# Mutating a nanobody against a glutaredoxin domain-containing protein

Target, a glutaredoxin domain-containing protein from Candidatus Marinimicrobia (possibly a single domain of it): MKHLEIYTAEWCAVCLALKKMLEHEKIPYTEIDVTKKDNYKEFLYEKTGYWGTPGIVLDDKPLRGGFPELARLIHQGYFREKKED

Starting nanobody: QVQLQESGGGLVQAGGSLRLSCAASERDLSLYFIGWFRQGPGKEREFAAAIFWYVGVTYYADSVKGRFTISRDNDKNTVYLQMNSLKPDDTAVYYCAAQSLYTLNGDDFVKDFAYWGQGTQVTVSS

The two are predicted to dock like this:
């Protein structure tokens, strides 16, 4: 089972687009909201390799390439369920 | 390499309405933010509204919320800006702009639009 974590903040306009895309595609995800973390930039870097939102961790590994790479994976069918041919 | 063509500008009285259109040449707009910026006389260009094509999420500057509505037509690869309750301060050249998610830099897309139309003039008379 693919495990997707996203790190978001209230000020992150791109994060809204990301969540809506995942929900439209019915891809389950865990959201970690960093809005109220004092050291959110250091926290994000440690968890995701990036200093800002959105941060993306796929199968417990920071996703190099962030949201653009996640979008590419979705388009390539990485999250597709093989119920029908 | 998106080409954008605005239309629908013109002269309108204060309190009136106008609808702008932006036709995009790109076949697959799915992962694009498309929107409108405006530049009034003697002012800096400013963000007005945008839409993320894939799911139709919309964004508005505070100065236009409640008066302007952005929408899209999937069949025509066209974005619309419905402008209601127009004021003289809305007078500006309105630019359609687009940015691919793949080339977006950072979490604030309004500062990173790569493709621009030529602009259409909107003049609101008092």
């Amino acid at each position: 089972m693919k495990h997707l974590e996203i790190y978001t903040a209230e000020w992150c306009a791109v994060c809204l687009a990301l969540k809506k895309m995942l929900e439209h595609e019915k891809i389950p995800y865990t959201e970690i909201d960093v809005t109220k973390k004092d050291n959110y930039k250091e926290f994000l870097y440690e968890k995701t390799g990036y200093w800002g939102t959105p941060g993306i961790v796929l199968d417990d590994k920071p996703l190099r390439g962030g949201f653009p790479e996640l979008a590419r994976l979705i388009h390539q069918g990485y999250f597709r369920e093989k119920k029908e041919d | 390499q998106v080409q954008l063509q605005e239309s629908g500008g013109g002269l309108v009285q204060a309190g009136g309405s106008l609808r702008l259109s932006c036709a995009a040449s790109e076949r697959d707009l799915s992962l694009y933010f498309i929107g409108w910026f405006r530049q009034g006389p003697g002012k800096e260009r400013e963000f007005a509204a945008a839409i993320f094509w894939y799911v139709g999420v919309t964004y508005y500057a505070d100065s236009v919320k409640g008066r302007f509505t952005i929408s899209r037509d999937n069949d025509k690869n066209t974005v619309y800006l419905q402008m209601n309750s127009l004021k003289p301060d809305d007078t500006a050249v309105y630019y359609c702009a687009a940015q691919s998610l793949y080339t977006l830099n950072g979490d604030d897309f309004v500062k990173d639009f790569a493709y621009w139309g030529q602009g259409t003039q909107v003049t609101v008379s008092s």

The site is largely helical. The binder's CDR1 and CDR2 lie along the target stretch from Ala13 to Glu25. CDR3 reaches target Cys12, Ala13, Val14 and Thr53, plus a second helix carrying Phe67, Pro68 and Arg72.

Every structure and every effect on binding described here comes from computation, with no experiment behind it. Numbering is sequential along each chain, not an antibody scheme. Each round mutates the reference, the best design so far, and is compared with it.

## Round 1: F33Y, V57L, Y59F, L101A

With these mutations across all three CDRs, the modelled interface deteriorates sharply. In the reference, binder Phe33 rests on target Ala17, Val57 on Leu16 and Lys20, and Leu101 on Phe67, while Tyr59 hydrogen-bonds to the target backbone at Ala13. The variant has no reliable pose. Losing the Tyr59 hydroxyl or truncating Leu101 could be responsible, but neither is tested alone.

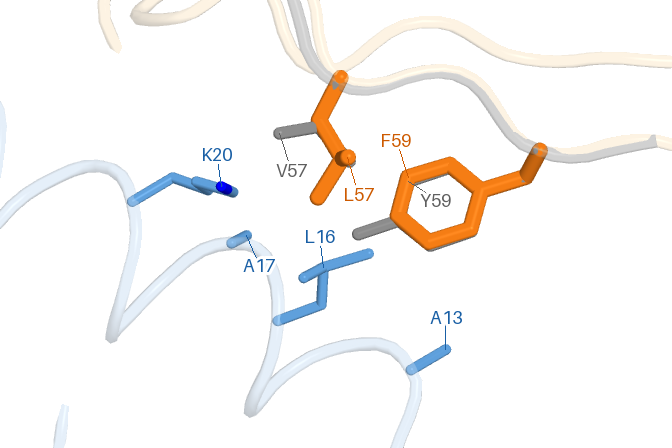
V57L and Y59F near target Ala13, Leu16, Ala17 and Lys20, with the variant overlaid on the earlier pose (old side chains gray, new ones orange, target residues blue). Dashes in these pictures mark polar contacts in a single prediction; only those that persist from model to model count as bonds in the text.

## Round 2: L31F, F52H, Y54R, Y102F

The predicted effect of this set, also spanning the three CDRs, is strongly negative. Beforehand, binder Leu31 touches target Met21, Phe52 covers Ala17, and Tyr102 meets Pro68 and Arg72. Binder Tyr54 lies against Met21, His24 and Glu25, hydrogen-bonding to the last. No dependable pose emerges afterwards. Histidine and arginine may be too polar to replace rings on this fairly hydrophobic face.

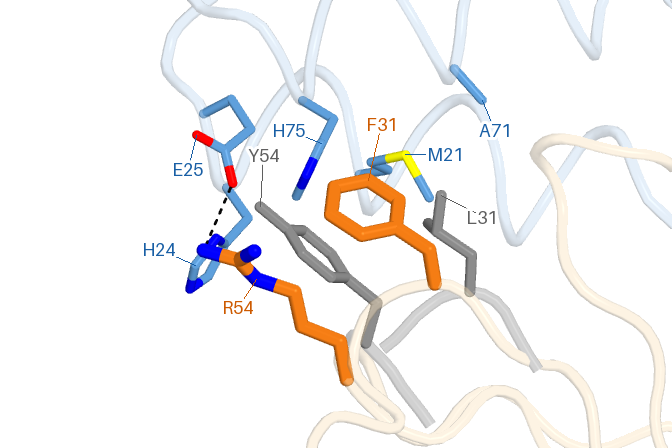
Y54R and L31F with target Met21, His24, Glu25, Ala71 and His75.

## Round 3: I34M, Y102D

The modelled interface improves with I34M in CDR1 and Y102D in CDR3, and both enter the reference. Binder Asp102 trades the tyrosine's packing on target Pro68 and Arg72 for a salt bridge to Arg72. Binder Leu31 also reaches Arg72, while Phe109 leaves target Val14. The charge pairing is a plausible cause, although Met34, which like the isoleucine has no steady target contact, may contribute indirectly.

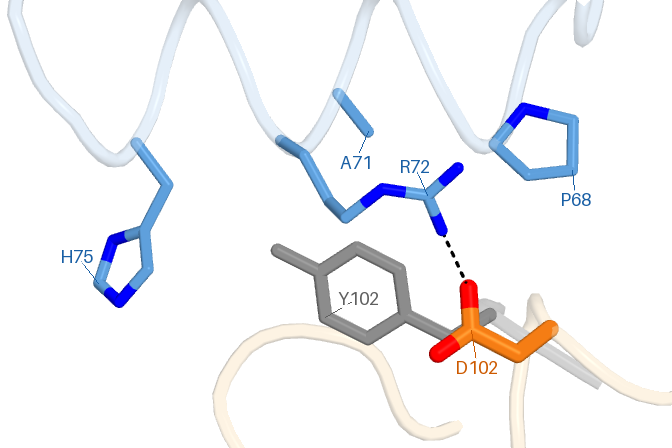
Y102D with target Pro68, Ala71, Arg72 and His75.

## Round 4: D28Y, F33Y, F52Y, F109L

Together these mutations are expected to hurt badly. In the reference, CDR1's Asp28 grazes target His75 and Phe33 covers Ala17; CDR2's Phe52 meets Ala17 and Met21; CDR3's Phe109 sits on Ala13. The variant cannot be placed with confidence. Hydroxyls around the small, nonpolar Ala17 might be poorly accommodated, but the individual effects are unresolved.

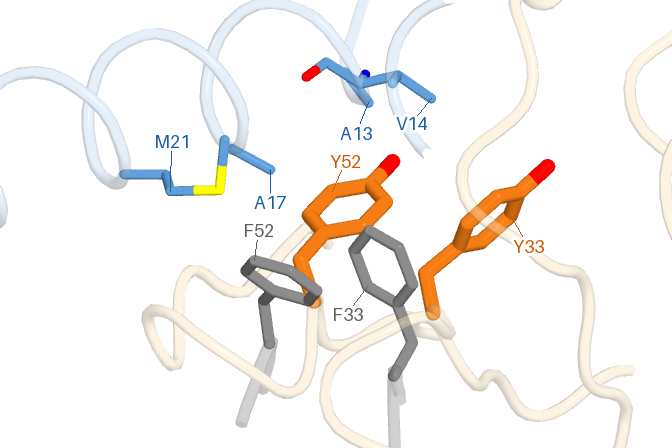
F52Y and F33Y with target Ala13, Val14, Ala17 and Met21.

## Round 5: Y54I, V55M

This CDR2 pair is predicted to be very harmful. Binder Ile54 keeps only target His75, giving up Met21 and the hydrogen bond to Glu25. Binder Met55 retains Met21 but exchanges Lys20 and His24 for Ala71 and Ile74. The whole pose shifts: binder Phe52 leaves target Ala17, and Val57 moves from Leu16 toward Met21 and His24. The original pair probably helps keep the loop aligned along the helix.

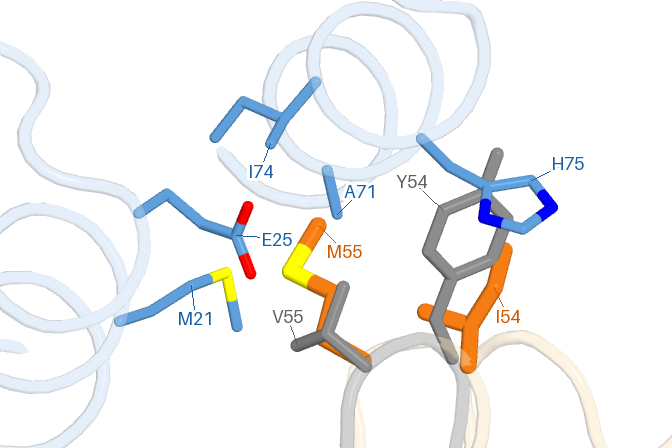
V55M and Y54I with target Met21, Glu25, Ala71, Ile74 and His75, the old binder overlaid on the new pose.

## Round 6: L31Y

For L31Y alone, in CDR1, the predicted effect is negative. Leucine lies against target Ala71 and Arg72; tyrosine keeps Ala71 and hydrogen-bonds to its backbone. Meanwhile binder Phe52 loses target Met21 and Tyr54 loses His75. In this background, the new bond apparently fails to repay the lost packing.

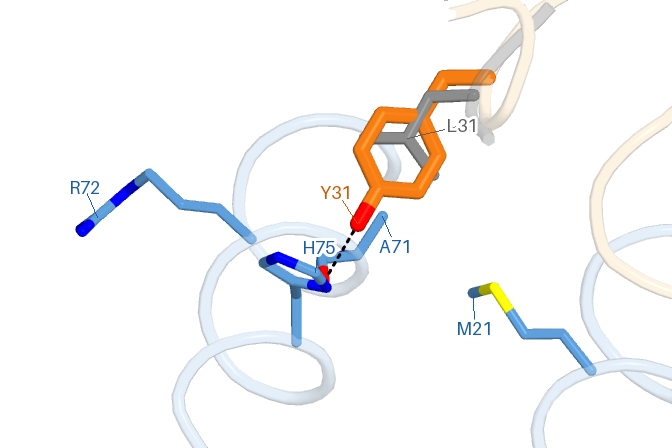
L31Y with target Met21, Ala71, Arg72 and His75.

## Round 7: S100T, L101I

These neighbouring CDR3 mutations are expected to hurt. Binder position 100 stays clear of the target, and Ile101 covers target Phe67 and Pro68 as leucine does. The losses lie elsewhere: target Arg72 parts from both Leu31 and its salt-bridge partner Asp102, and binder Asp107 stops packing on Cys12. Adjacent beta-branched residues may constrain the loop unfavourably.

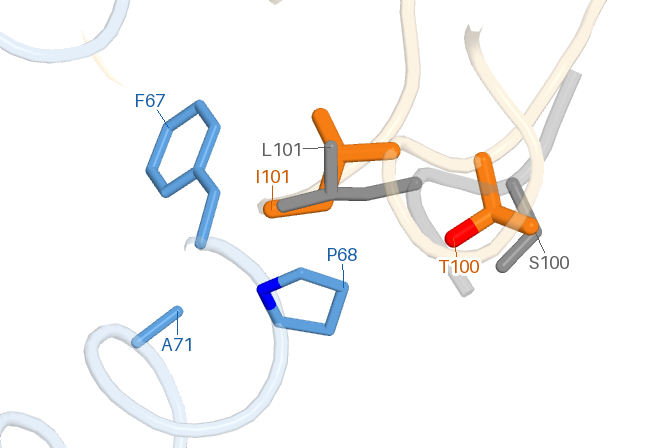
L101I and S100T with target Phe67, Pro68 and Ala71.

## Round 8: L31V

With valine at this CDR1 position, the modelled interface deteriorates. Where leucine reaches target Ala71 and Arg72, valine only brushes Ala71. Binder Tyr54 loses target His75, although Phe109 regains Val14. Valine seems too short to reach the helix properly.

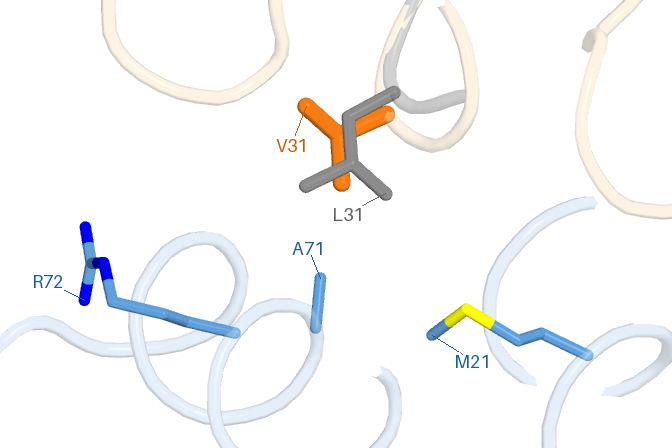
L31V with target Met21, Ala71 and Arg72.

## Round 9: L31Y, L101I, V110R, K111G

This combination of CDR1 and CDR3 mutations is predicted to be helpful, and all are carried forward. Binder Tyr31 now bridges target Met21 and Ala71, in place of leucine's Ala71 and Arg72, and Ile101 retains Phe67 and Pro68. Binder Asp107 gains a hydrogen bond to target Trp11 and Phe109 recovers Val14, while the Phe52–Met21 and Tyr54–His75 contacts lapse.

Binder positions 110 and 111 have no steady target contact before or after. Since L31Y and L101I both appeared in poorer variants, V110R and K111G may help by reshaping CDR3, but no variant isolates them.

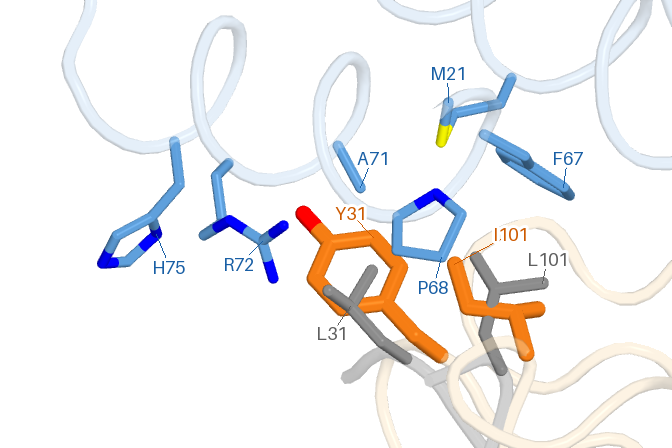
L31Y and L101I with target Met21, Phe67, Pro68, Ala71, Arg72 and His75.

## Round 10: Y59I, F109M

The modelled interface deteriorates severely with this pair. In the reference, CDR2's Tyr59 hydrogen-bonds to the target backbone at Ala13 and Ala17 and leans on Ala13 and Leu16, while CDR3's Phe109 covers Ala13 and Val14. The variant yields no trustworthy pose. Removing both rings around Ala13, along with the hydroxyl, probably takes away an anchor.

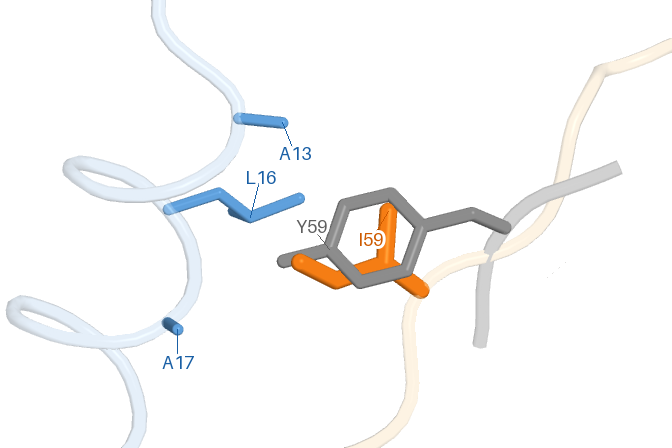
Y59I with target Ala13, Leu16 and Ala17.

## Round 11: Q99V

Q99V, at the base of CDR3, has a positive predicted effect and joins the reference. Neither glutamine nor valine holds a target contact, so the contacts do not explain the gain. Better support for the loop is one possibility.

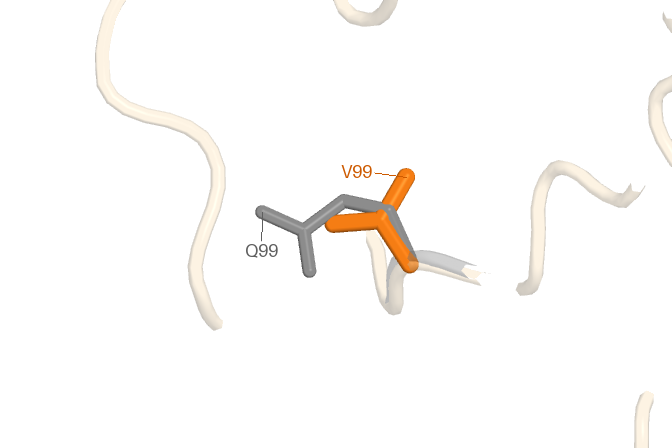
Q99V, with no target residue near enough to draw.

## Round 12: D28T

This CDR1 mutation is predicted to be harmless but brings no clear gain, so the reference keeps Asp28. Neither residue engages the target steadily here, which suggests the charge matters little.

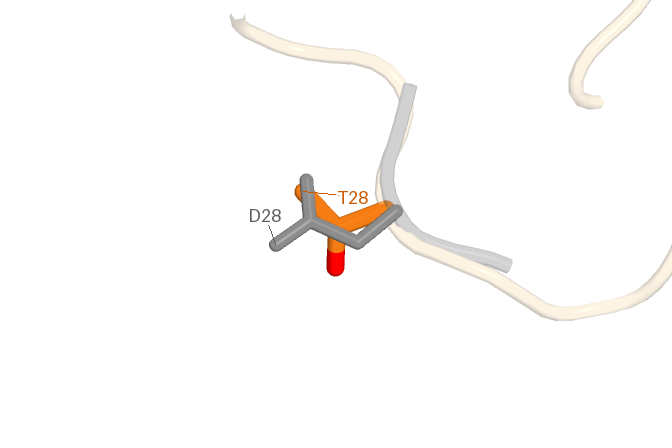
D28T, with no target residue within drawing range.

## Round 13: L104F

In CDR3, L104F is expected to hurt greatly. Phenylalanine touches target Val14 just as leucine does, but binder Asp107 loses its hydrogen bond to target Trp11, its packing on Cys12 and its backbone bond to Val14. The bulkier ring probably pushes this part of the loop out of position.

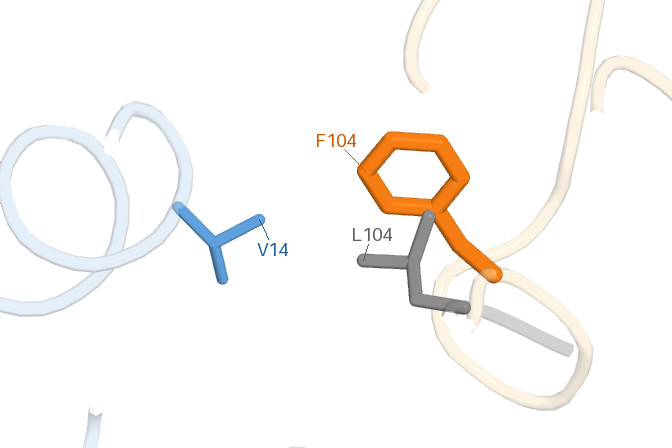
L104F with target Val14.

## Round 14: Y31L, D102S

The predicted effect of these CDR1 and CDR3 mutations is about neutral, and the reference stands. Binder Leu31 keeps target Ala71 but not Met21. Ser102 settles against target Pro68, which Asp102 by now only skims. Unless the changes offset each other, neither the ring nor the charge is essential in this background.

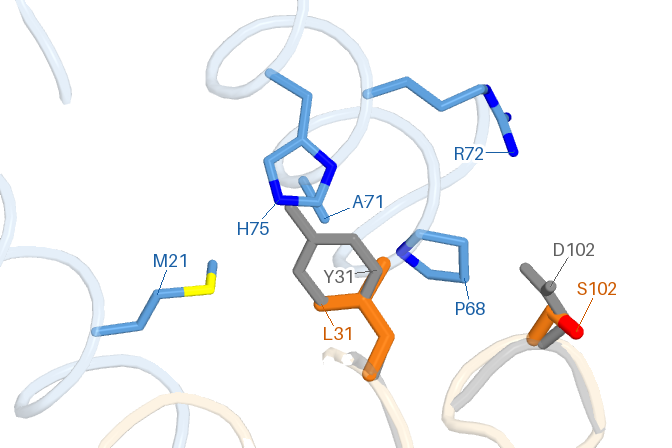
Y31L and D102S with target Met21, Pro68, Ala71, Arg72 and His75.

## Round 15: D102W

Tryptophan at this CDR3 position is predicted to be harmful. Unlike the lightly engaged aspartate, it packs against target Ala71 and Arg72. However, binder Ile101 loses target Pro68, and Phe52 trades Phe67 for Met21. The large ring appears to make its contacts at its neighbours' expense.

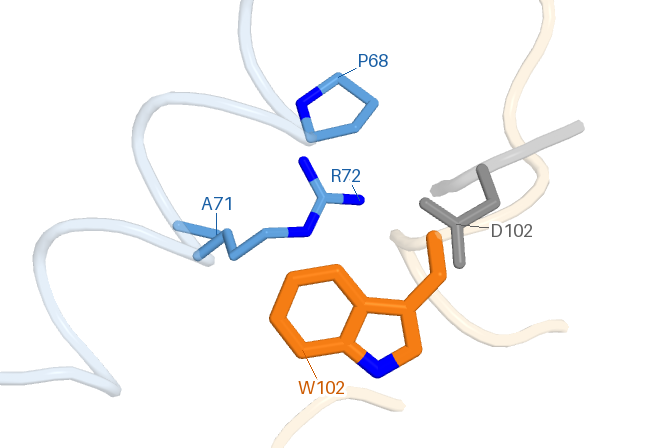
D102W with target Pro68, Ala71 and Arg72.

## Round 16: N105R

The modelled interface is essentially unchanged by N105R, which is not retained. This CDR3 position has no lasting target contact with either residue, so the added charge presumably finds no partner.

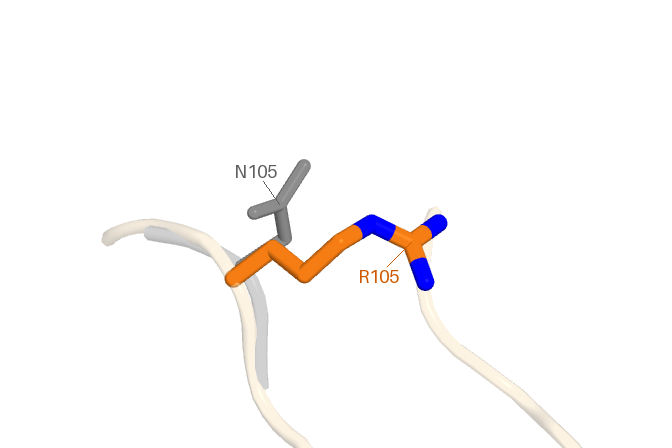
N105R, with no target residue close enough to show.

## Round 17: G106H, D107V

For this CDR3 pair, the predicted effect is negative. Binder position 106 remains marginal, brushing target Thr53 and Pro54 instead of Val14 and Thr53. Binder Asp107 hydrogen-bonds to target Trp11 and Thr53, packs on Cys12, and makes backbone bonds with Ala13 and Val14; valine merely grazes these residues. Losing the carboxylate is the likely cause, though replacing the flexible glycine could also matter.

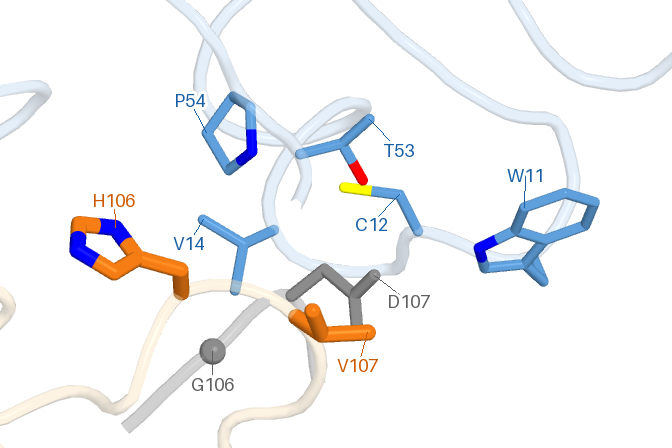
D107V and G106H with target Trp11, Cys12, Val14, Thr53 and Pro54.

## The final design

The best design is the reference from round 11, carrying L31Y, I34M, Q99V, L101I, Y102D, V110R and K111G. Its interface is modelled with confidence and is predicted to be far better than the starting one.

Final sequence: QVQLQESGGGLVQAGGSLRLSCAASERDLSYYFMGWFRQGPGKEREFAAAIFWYVGVTYYADSVKGRFTISRDNDKNTVYLQMNSLKPDDTAVYYCAAVSIDTLNGDDFRGDFAYWGQGTQVTVSS

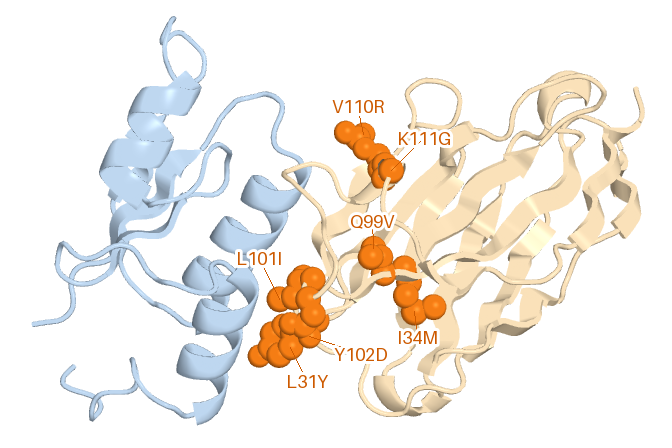
The final complex, with the target pale blue, the binder pale orange and side chains that differ from the start as orange spheres.

## What this target wants from a binder

The predictions favor nonpolar cover along the target's Ala13–Glu25 stretch: binder Phe33 and Phe52 over Ala17, Phe109 over Ala13 and Val14, and compact valines at 55 and 57 beside Lys20. Binder Tyr54 and Tyr59 combine packing with hydrogen bonds, to target Glu25 and the helix backbone respectively. These positions were changed only in groups, so their individual importance is inferred.

In CDR3, the models favor leucine at 104 against target Val14, aspartate at 107 for the polar network around Trp11 and Thr53, and a branched aliphatic residue at 101 on Phe67 and Pro68. Position 102 does best with a small polar side chain, and CDR1's position 31 takes leucine or tyrosine against target Ala71, depending on context. Valine at 99 is favored despite making no steady contact.

The predictions argue against phenylalanine at binder position 104, tryptophan at 102, valine at 31, and replacing several contacting aromatics at once. A new contact is often not worth making if it loosens the ones around it.